Scientist: A tryptophan lies among the strands of this site, with methionine and tyrosine for company. The target is a YwqK family toxin-antitoxin system antitoxin from unclassified Flavobacteriales: MKVFNYNSRHKIITGVIILFLAVYSFTGNRETTIYGTNGRIKQTGNIVNGKNHGKWIWYYSNGKKKMEGSFDMGLRVGEWKTYNQNEKIISSSFYQNDQLNGISTTWNSDGVIISKKKYINDKEVTTNYISSNR

The starting binder is an antibody Fv: VH: QVQLQESGPGLVKPSETLSLTCSVSGASSDFDAWIWIRQPAGKGLEWIGRFNDFGFTDYNPSLRSRVTMSVDTSKNQFSLKLTSVTAADTAVYYCARGVDLLLRPSAFDYWGQGTLVTVSS VL: DIQMTQSPATLSASVGDRVSITCRASQSISDNLAWYQQKPGKAPKLLIYKASSLQSGVPSRFSGSGSGSEFTLTISSLQPDDFAIYYCQQYDSKTYTFGQGTKVEIK

A model of the two together, with the target as the first chain:
Amino acid sequence: MKVFNYNSRHKIITGVIILFLAVYSFTGNRETTIYGTNGRIKQTGNIVNGKNHGKWIWYYSNGKKKMEGSFDMGLRVGEWKTYNQNEKIISSSFYQNDQLNGISTTWNSDGVIISKKKYINDKEVTTNYISSNR
Amino acid sequence: QVQLQESGPGLVKPSETLSLTCSVSGASSDFDAWIWIRQPAGKGLEWIGRFNDFGFTDYNPSLRSRVTMSVDTSKNQFSLKLTSVTAADTAVYYCARGVDLLLRPSAFDYWGQGTLVTVSS
Amino acid sequence: DIQMTQSPATLSASVGDRVSITCRASQSISDNLAWYQQKPGKAPKLLIYKASSLQSGVPSRFSGSGSGSEFTLTISSLQPDDFAIYYCQQYDSKTYTFGQGTKVEIK
Repeated sequence: MKVFNYNSRHKIITGVIILFLAVYSFTGNRETTIYGTNGRIKQTGNIVNGKNHGKWIWYYSNGKKKMEGSFDMGLRVGEWKTYNQNEKIISSSFYQNDQLNGISTTWNSDGVIISKKKYINDKEVTTNYISSNR
Repeated sequence: QVQLQESGPGLVKPSETLSLTCSVSGASSDFDAWIWIRQPAGKGLEWIGRFNDFGFTDYNPSLRSRVTMSVDTSKNQFSLKLTSVTAADTAVYYCARGVDLLLRPSAFDYWGQGTLVTVSS
Repeated sequence: DIQMTQSPATLSASVGDRVSITCRASQSISDNLAWYQQKPGKAPKLLIYKASSLQSGVPSRFSGSGSGSEFTLTISSLQPDDFAIYYCQQYDSKTYTFGQGTKVEIK
């Protein structure tokens, strides 16, 4: 759940201070961790020359993974996954150069695939096919 | 159910900065994107920019050099700044919400009521 | 930049009429197309998303069809509440673009 929460100014100030420190230190490769209002990690990853680089992970306030994926100097690459609040996968997509490129899959809350589509440079590719089980 | 409300000065002088705030209330989808759109009088809709919960930001290329969006999580607000305004920036400004499933843009299912900003001497 | 062209610009119709509005994209956008209704002095309201999916709370007389680069919004039996401006919008790329709008007015 995304929380725009007004009720804990000191925790939010702490999160803002940590973000400022991450931006302030443009001295090279830097691991960055941002904390939420409950003191748990909200997101973590590396910043290289001012850009997200390598593996990044975002978390719900309950500590479970919300999203993960990788950047190549600010551009999304490879597999990106999203999860529900019970850490069950709800989507998986492949990126190249910040564009969808590969298979994108979504799941319902029971873990059943509900959509599987192929993309090339952000465009869904339509394939002709006849299924014997139609 | 999400509710959005724009606020800010209705009159801005030319060459100055237009600043608007959108207040958000109600339940989140966990994968929200926050959007600004404008509509000059008697004209169509123009997207300004978007910002999602994960820090991904995209701006309309025609406005990118003048636009900044930001968020204030302590107040459940997100903001727009548009610099160096002219009379052409006079419009009704809307904030809106989308859901970035698959980390891609979506349609805008909730809109604020809009606020008129006039750029005049 | 993906251009969205709506036709007609203005449509005059009577209550009970079946009306259709066309939206064309300058390139394929798959089914990443939304339709909005805007009444005077009000914010746009989402009617249709993913080209043909009806938004919750929108009357069933509204329907959308099409894919690729050509899309249609249809109102099967026009009601007094439906006189408004309708916009299509693509959301296929990193940018959003809207059609120029179609005004549906009483004849």

Colleague: All structures and binding effects here come from a computer model, with nothing measured. H: and L: mark the heavy and light chains, target residues have no prefix, and numbering is sequential along each chain.

Scientist: The first step is H:L101I/L:Y96T, where neither original residue has a steady target contact. What happens?

Colleague: Predicted affinity rises, making this the baseline. The pose shifts and H:I101 gains a backbone hydrogen bond to S91, while L:T96 stays unengaged. That bond may help, though the mutations aren't separated.

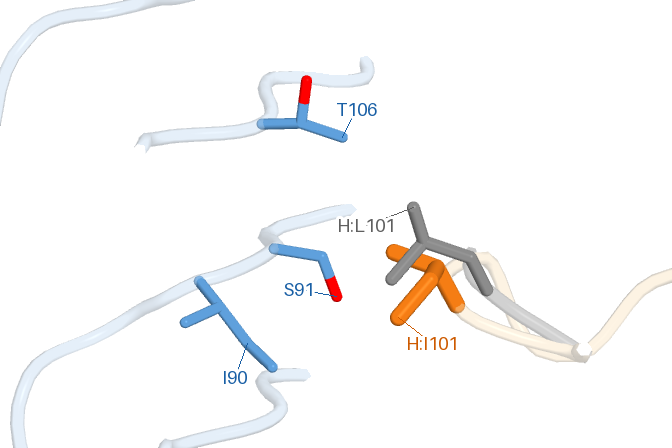
H:L101I near I90, S91 and T106, with the old side chain gray, the new one orange and target residues blue. Throughout, dashed lines are the polar contacts of just the one model drawn; a bond that most other predictions lack is treated as absent in the text.

Scientist: H:F56 rests on M67, F71 and W80, and H:R104 contacts L100 and salt-bridges D122. What about H:F56L/H:I101T/H:R104L?

Colleague: It comes out behind in the prediction. In a different pose, H:L56 meets F71 and R76, and the other two only graze the target. Losing the salt bridge and S91 bond probably contributes.

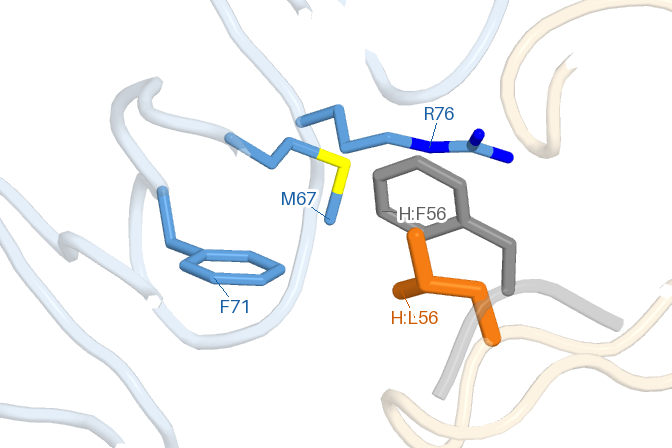
H:F56L beside M67, F71 and R76, with the old binder overlaid on the new pose.

Scientist: H:F54 lies against W58, K66 and M67, while H:I101 and H:L102 make backbone bonds to S91 and Y95. And H:F54V/H:I101Y/H:L102W?

Colleague: Predicted binding is weaker. The new rings reach I90, S91 and T106, but H:V54 loses K66 and H:L103 loses W80. The added bulk may displace CDR-H3.

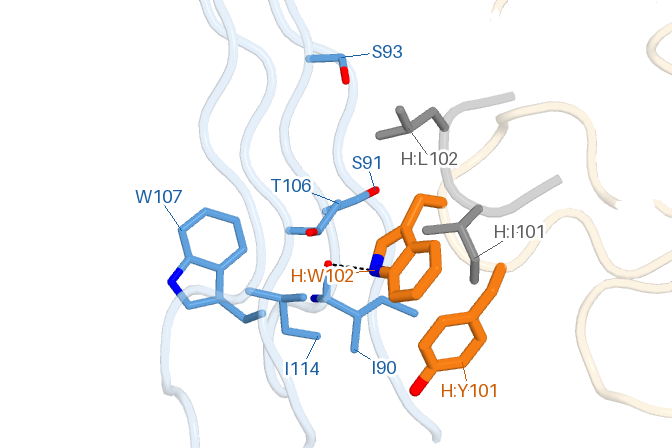
H:I101Y/H:L102W near I90, S91 and T106.

Scientist: Next is H:D32N/H:L103F/L:K94R. H:D32 has no stable partner, H:L103 touches M67 and W80 with a backbone bond to R76, and L:K94 pairs with D98 near R76.

Colleague: Predicted affinity rises sharply, and all three join the baseline. H:F103 spans M67, R76, W80 and Y95, H:L102 settles onto W80 and T82, and H:F56 trades M67 for W58. L:R94 loses the D98 salt bridge. A phenyl ring plausibly suits this aromatic and methionine surface, but no mutation earns sole credit.

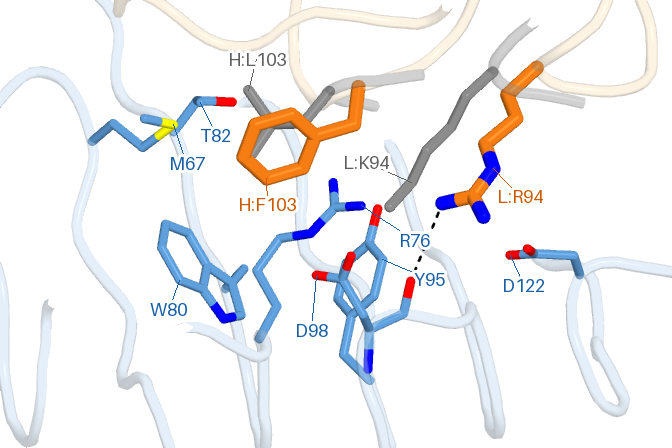
H:L103F/L:K94R with M67, R76, W80, Y95 and D98.

Scientist: H:R104 now leans on Y119 and hydrogen-bonds to it, and L:N32 brushes K117. How does H:R104N/L:N32F fare?

Colleague: It is predicted to be strongly deleterious. H:N104 holds no contact, and L:F32 still only brushes K117, so losing Y119 is the likelier cause.

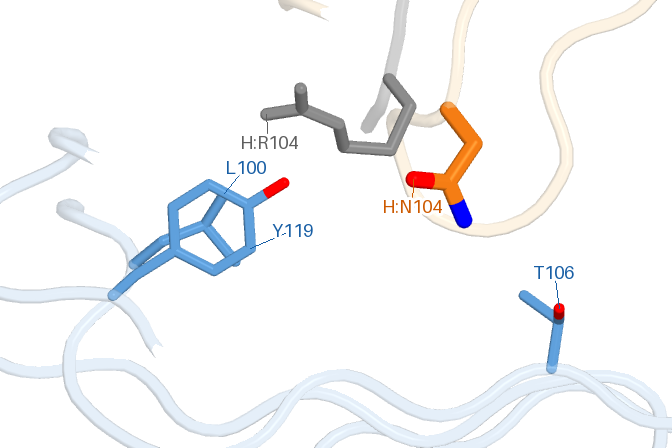
H:R104N near L100, T106 and Y119.

Scientist: H:D30 touches Y60 and hydrogen-bonds with K66 and Q85, while H:F54 and H:F56 share W58. What does H:D30L/H:F54I/H:F56V do?

Colleague: Predicted binding is much weaker. H:L30 loses both bonds and H:V56 touches only R76, although H:I54 reaches W58, M67 and W80. Lost polar anchoring and smaller side chains could both matter.

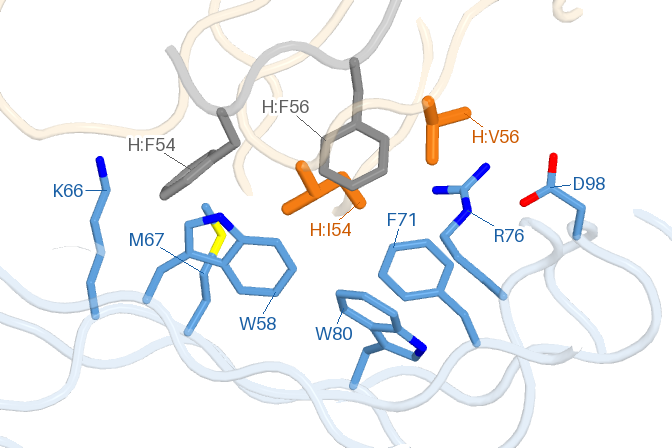
H:F54I/H:F56V with W58, K66, M67, F71 and R76.

Scientist: Consider H:F31W/H:F103H/L:R94E. H:F31 covers K66, T82 and I90, H:F103 occupies the W80 patch, and L:R94 sits near the similarly charged R76.

Colleague: It is expected to reduce affinity greatly. The charge conflict disappears, but H:W31 loses I90 and H:H103 retreats to Y95 and L100. Polar histidine may be a poor match for M67 and W80.

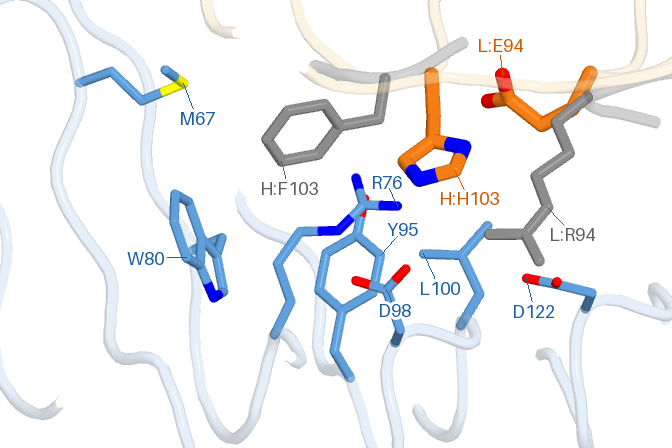
H:F103H/L:R94E among R76, W80, Y95 and L100.

Scientist: What if H:F54I/H:F103V replaces the two rings that share M67?

Colleague: Predicted affinity falls steeply. H:I54 loses K66, H:V103 has just M67 and a backbone bond to R76, and H:L102 leaves W80 and T82. These branched side chains seem too small to cover the surface.

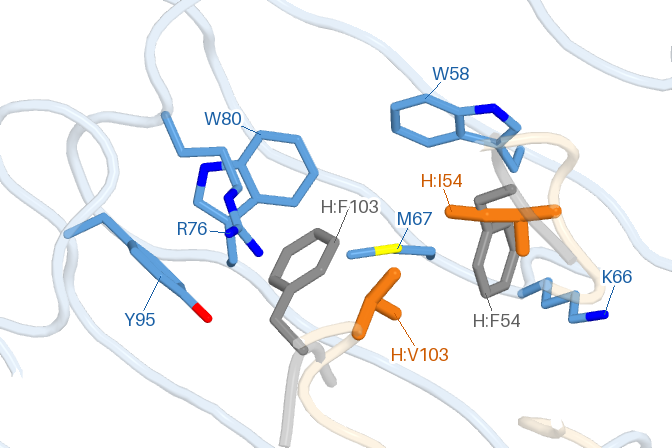
H:F54I/H:F103V near W58, M67, W80 and Y95.

Scientist: And H:F54A/H:F56T/H:F103W, changing both rings on W58 and the one on W80?

Colleague: That comes out far behind in the prediction. H:W103 retains M67, W80 and Y95, but H:A54 loses K66 and H:T56 leaves W58 and F71. Trimming CDR-H2 may be responsible, so tryptophan itself remains unjudged.

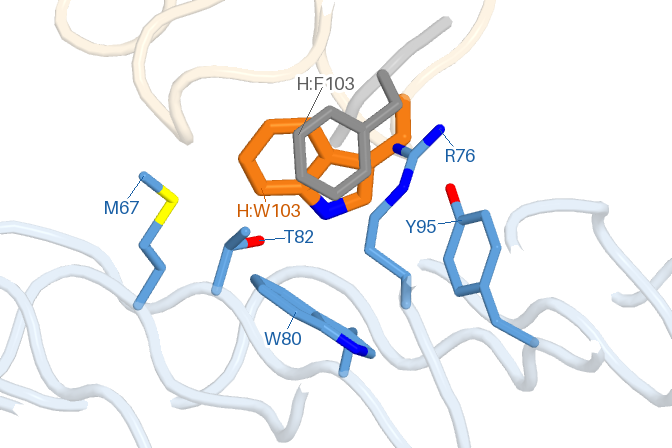
H:F103W beside M67, R76, W80 and Y95.

Scientist: H:L102 nestles among M67, W80, T82 and S91 through S93. How about H:D30E/H:L102Y/L:R94L, which also alters the partner of Q85 and the charge near R76?

Colleague: Predicted binding is far weaker, and the model cannot place the binder reliably. Tyrosine might crowd the leucine's niche, but there are no contacts to confirm that.

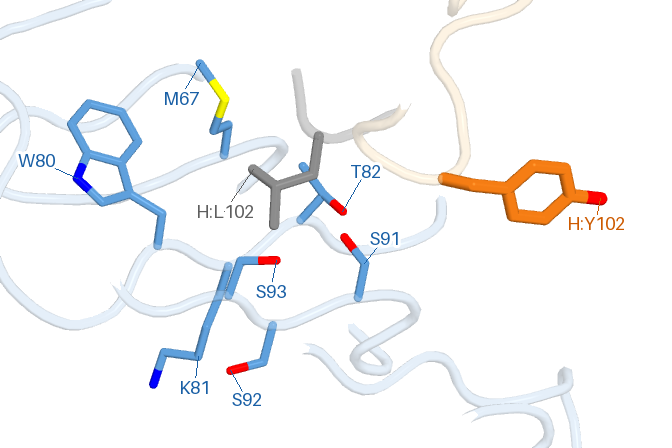
H:L102Y overlaid on the earlier design's pose, near M67, W80, T82 and S92.

Scientist: H:S29 has no lasting contact, H:I101 touches I90, and H:L102 fills that niche. What follows from H:S29D/H:I101F/H:L102P?

Colleague: It is predicted to be neutral, so the baseline stays. H:D29 salt-bridges K66, bonds to S61 and takes over Y60 and Q85 from H:D30. H:F101 adds S91 and T106, while H:P102 touches only T106. Gains and losses may cancel.

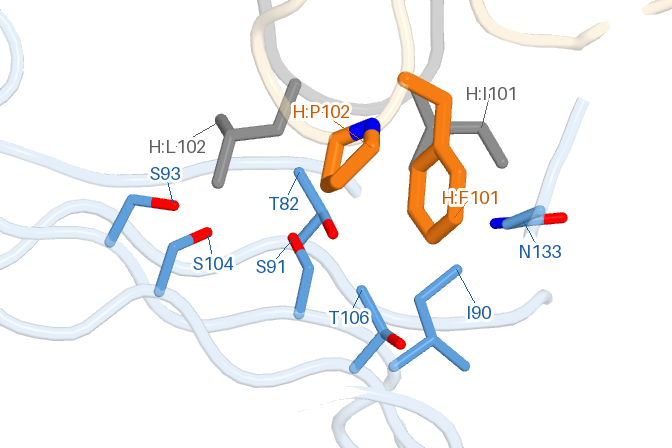
H:I101F/H:L102P with T82, I90, S91 and T106.

Scientist: Then H:F31S/H:F103A, at the rings touching I90 and W80 respectively?

Colleague: Predicted affinity falls a long way, with no dependable pose. Removing so much nonpolar surface is a plausible cause.

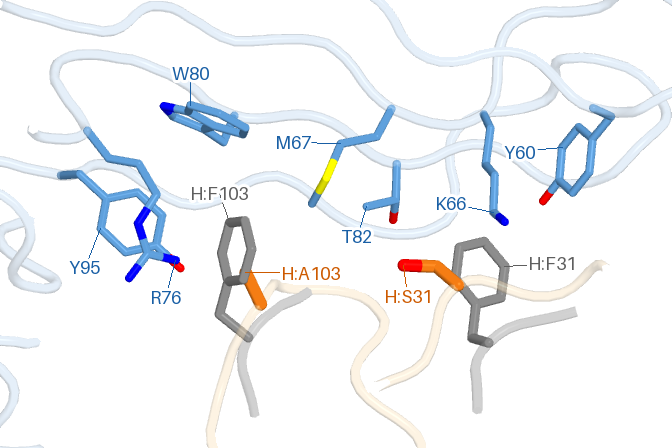
H:F31S/H:F103A near K66, M67, W80 and T82.

Scientist: H:D30 and H:F54 both engage K66, and H:I101 meets I90. What of H:D30E/H:F54S/H:I101T?

Colleague: It is predicted to be highly deleterious. Again the pose is uncertain, so blaming lost hydrophobic packing is only a guess.

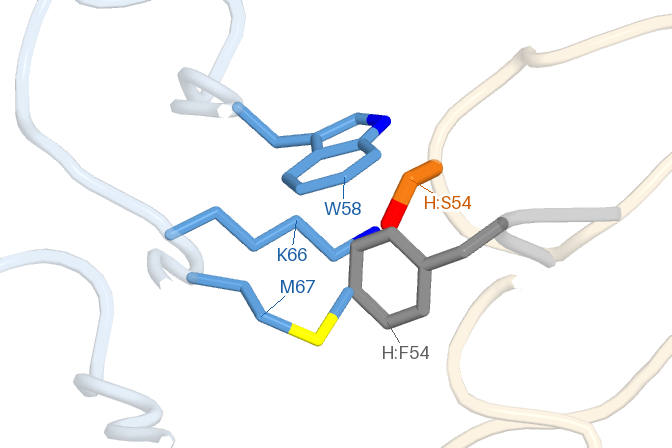
H:F54S beside W58, K66 and M67.

Scientist: H:D30Q/H:L102D/H:F103M changes the partner of Q85 and both residues on W80. Where does it land?

Colleague: Far behind in the prediction. H:Q30 loses Q85, H:D102 merely skims S91 and S93, and H:M103 keeps only M67. A carboxylate is probably costly to bury here.

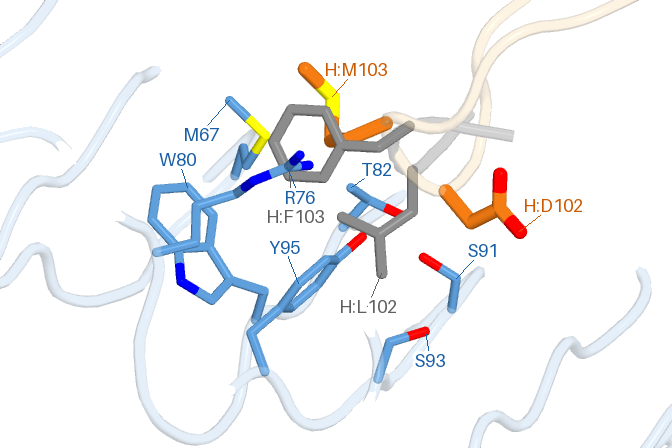
H:L102D/H:F103M with M67, W80, S91 and S93.

Scientist: What about H:F54I/H:L102I, at the ring against K66 and the leucine against W80 and T82?

Colleague: It is expected to reduce affinity. H:I54 loses K66, and H:I102 exchanges its packing for a backbone bond to Y95. Branching nearer the backbone may fit the niche poorly.

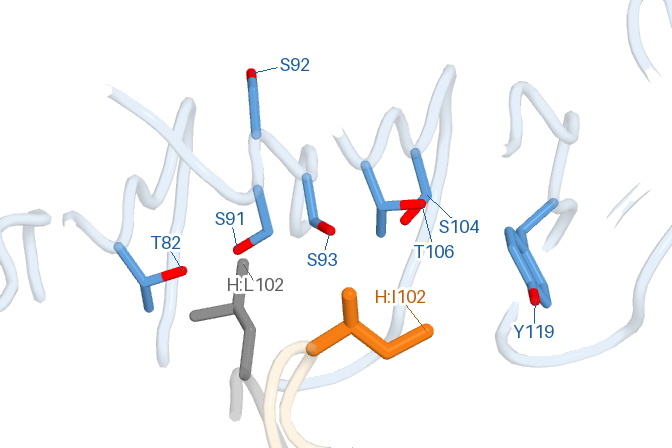
H:L102I near T82, S91, S92 and S93.

Scientist: H:N32 lacks a steady partner. What does H:N32Y/H:I101F/H:L102P give, revisiting the residues on I90 and W80?

Colleague: Much weaker predicted binding. H:Y32 finds no partner, H:F101 meets I90 and S91, and H:P102 has only a backbone bond to Y95. H:D30 swaps its usual contacts for a K66 salt bridge. The same CDR-H3 pair is predicted neutral alongside H:S29D, so either that aspartate compensates or H:Y32 does indirect harm.

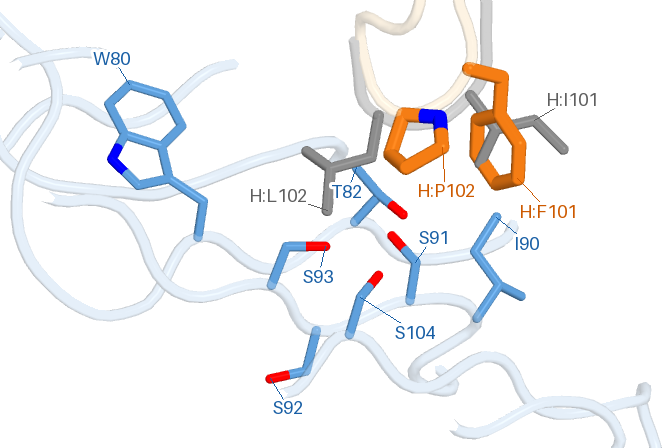
H:I101F/H:L102P among W80, T82, I90 and S91.

Scientist: And H:L102I/L:R94I, replacing the leucine on W80 and the arginine near R76?

Colleague: Predicted affinity falls. L:I94 only grazes D122, H:I102 again has just the Y95 bond, and H:F103 loses R76 and W80. New polar contacts with D122 and E124 apparently fail to compensate. Both steps containing H:L102I suggest that leucine's shape matters.

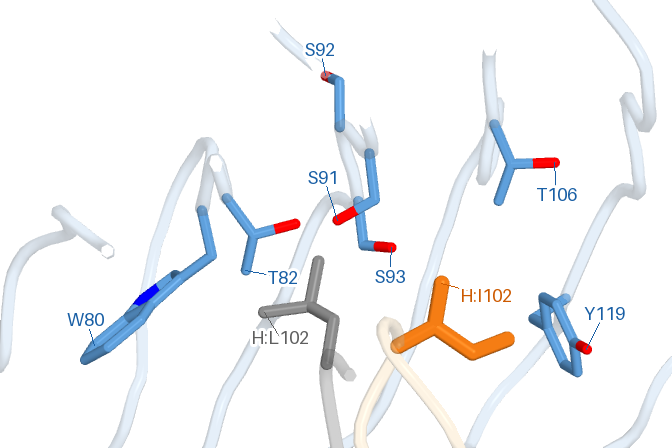
H:L102I beside W80, T82, S91 and S93.

Scientist: Which design leads overall?

Colleague: The one carrying H:L101I/L:Y96T and H:D32N/H:L103F/L:K94R. Its predicted binding is far stronger than the starting design's, with moderate confidence in the interface: VH: QVQLQESGPGLVKPSETLSLTCSVSGASSDFNAWIWIRQPAGKGLEWIGRFNDFGFTDYNPSLRSRVTMSVDTSKNQFSLKLTSVTAADTAVYYCARGVDILFRPSAFDYWGQGTLVTVSS VL: DIQMTQSPATLSASVGDRVSITCRASQSISDNLAWYQQKPGKAPKLLIYKASSLQSGVPSRFSGSGSGSEFTLTISSLQPDDFAIYYCQQYDSRTTTFGQGTKVEIK

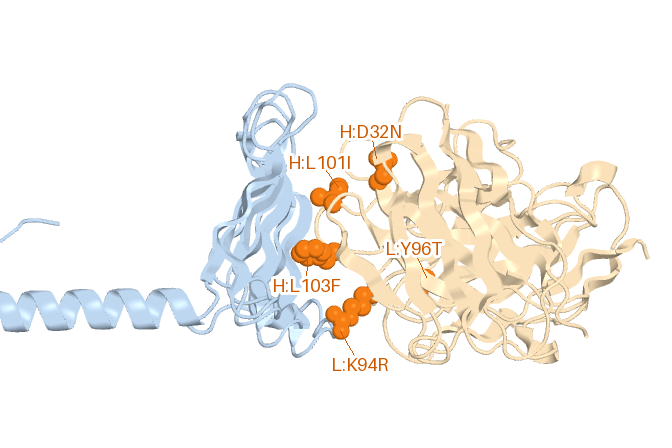
The final complex, with the target pale blue, the binder pale orange and side chains that differ from the start as orange spheres.

Scientist: So what does this target want from a binder?

Colleague: The predictions favor broad nonpolar coverage: H:F103 and H:L102 over M67 and W80, aromatic H:F54 and H:F56 around W58, and H:F31 and H:I101 on I90. Around that core they favor hydrogen bonding, from H:D30 to K66 and Q85 and from H:R104 to Y119. Because the mutations come in groups, each preference is an inference. The predictions argue against shrinking the rings, making the core polar, reshaping H:L102, or giving up core packing for peripheral salt bridges.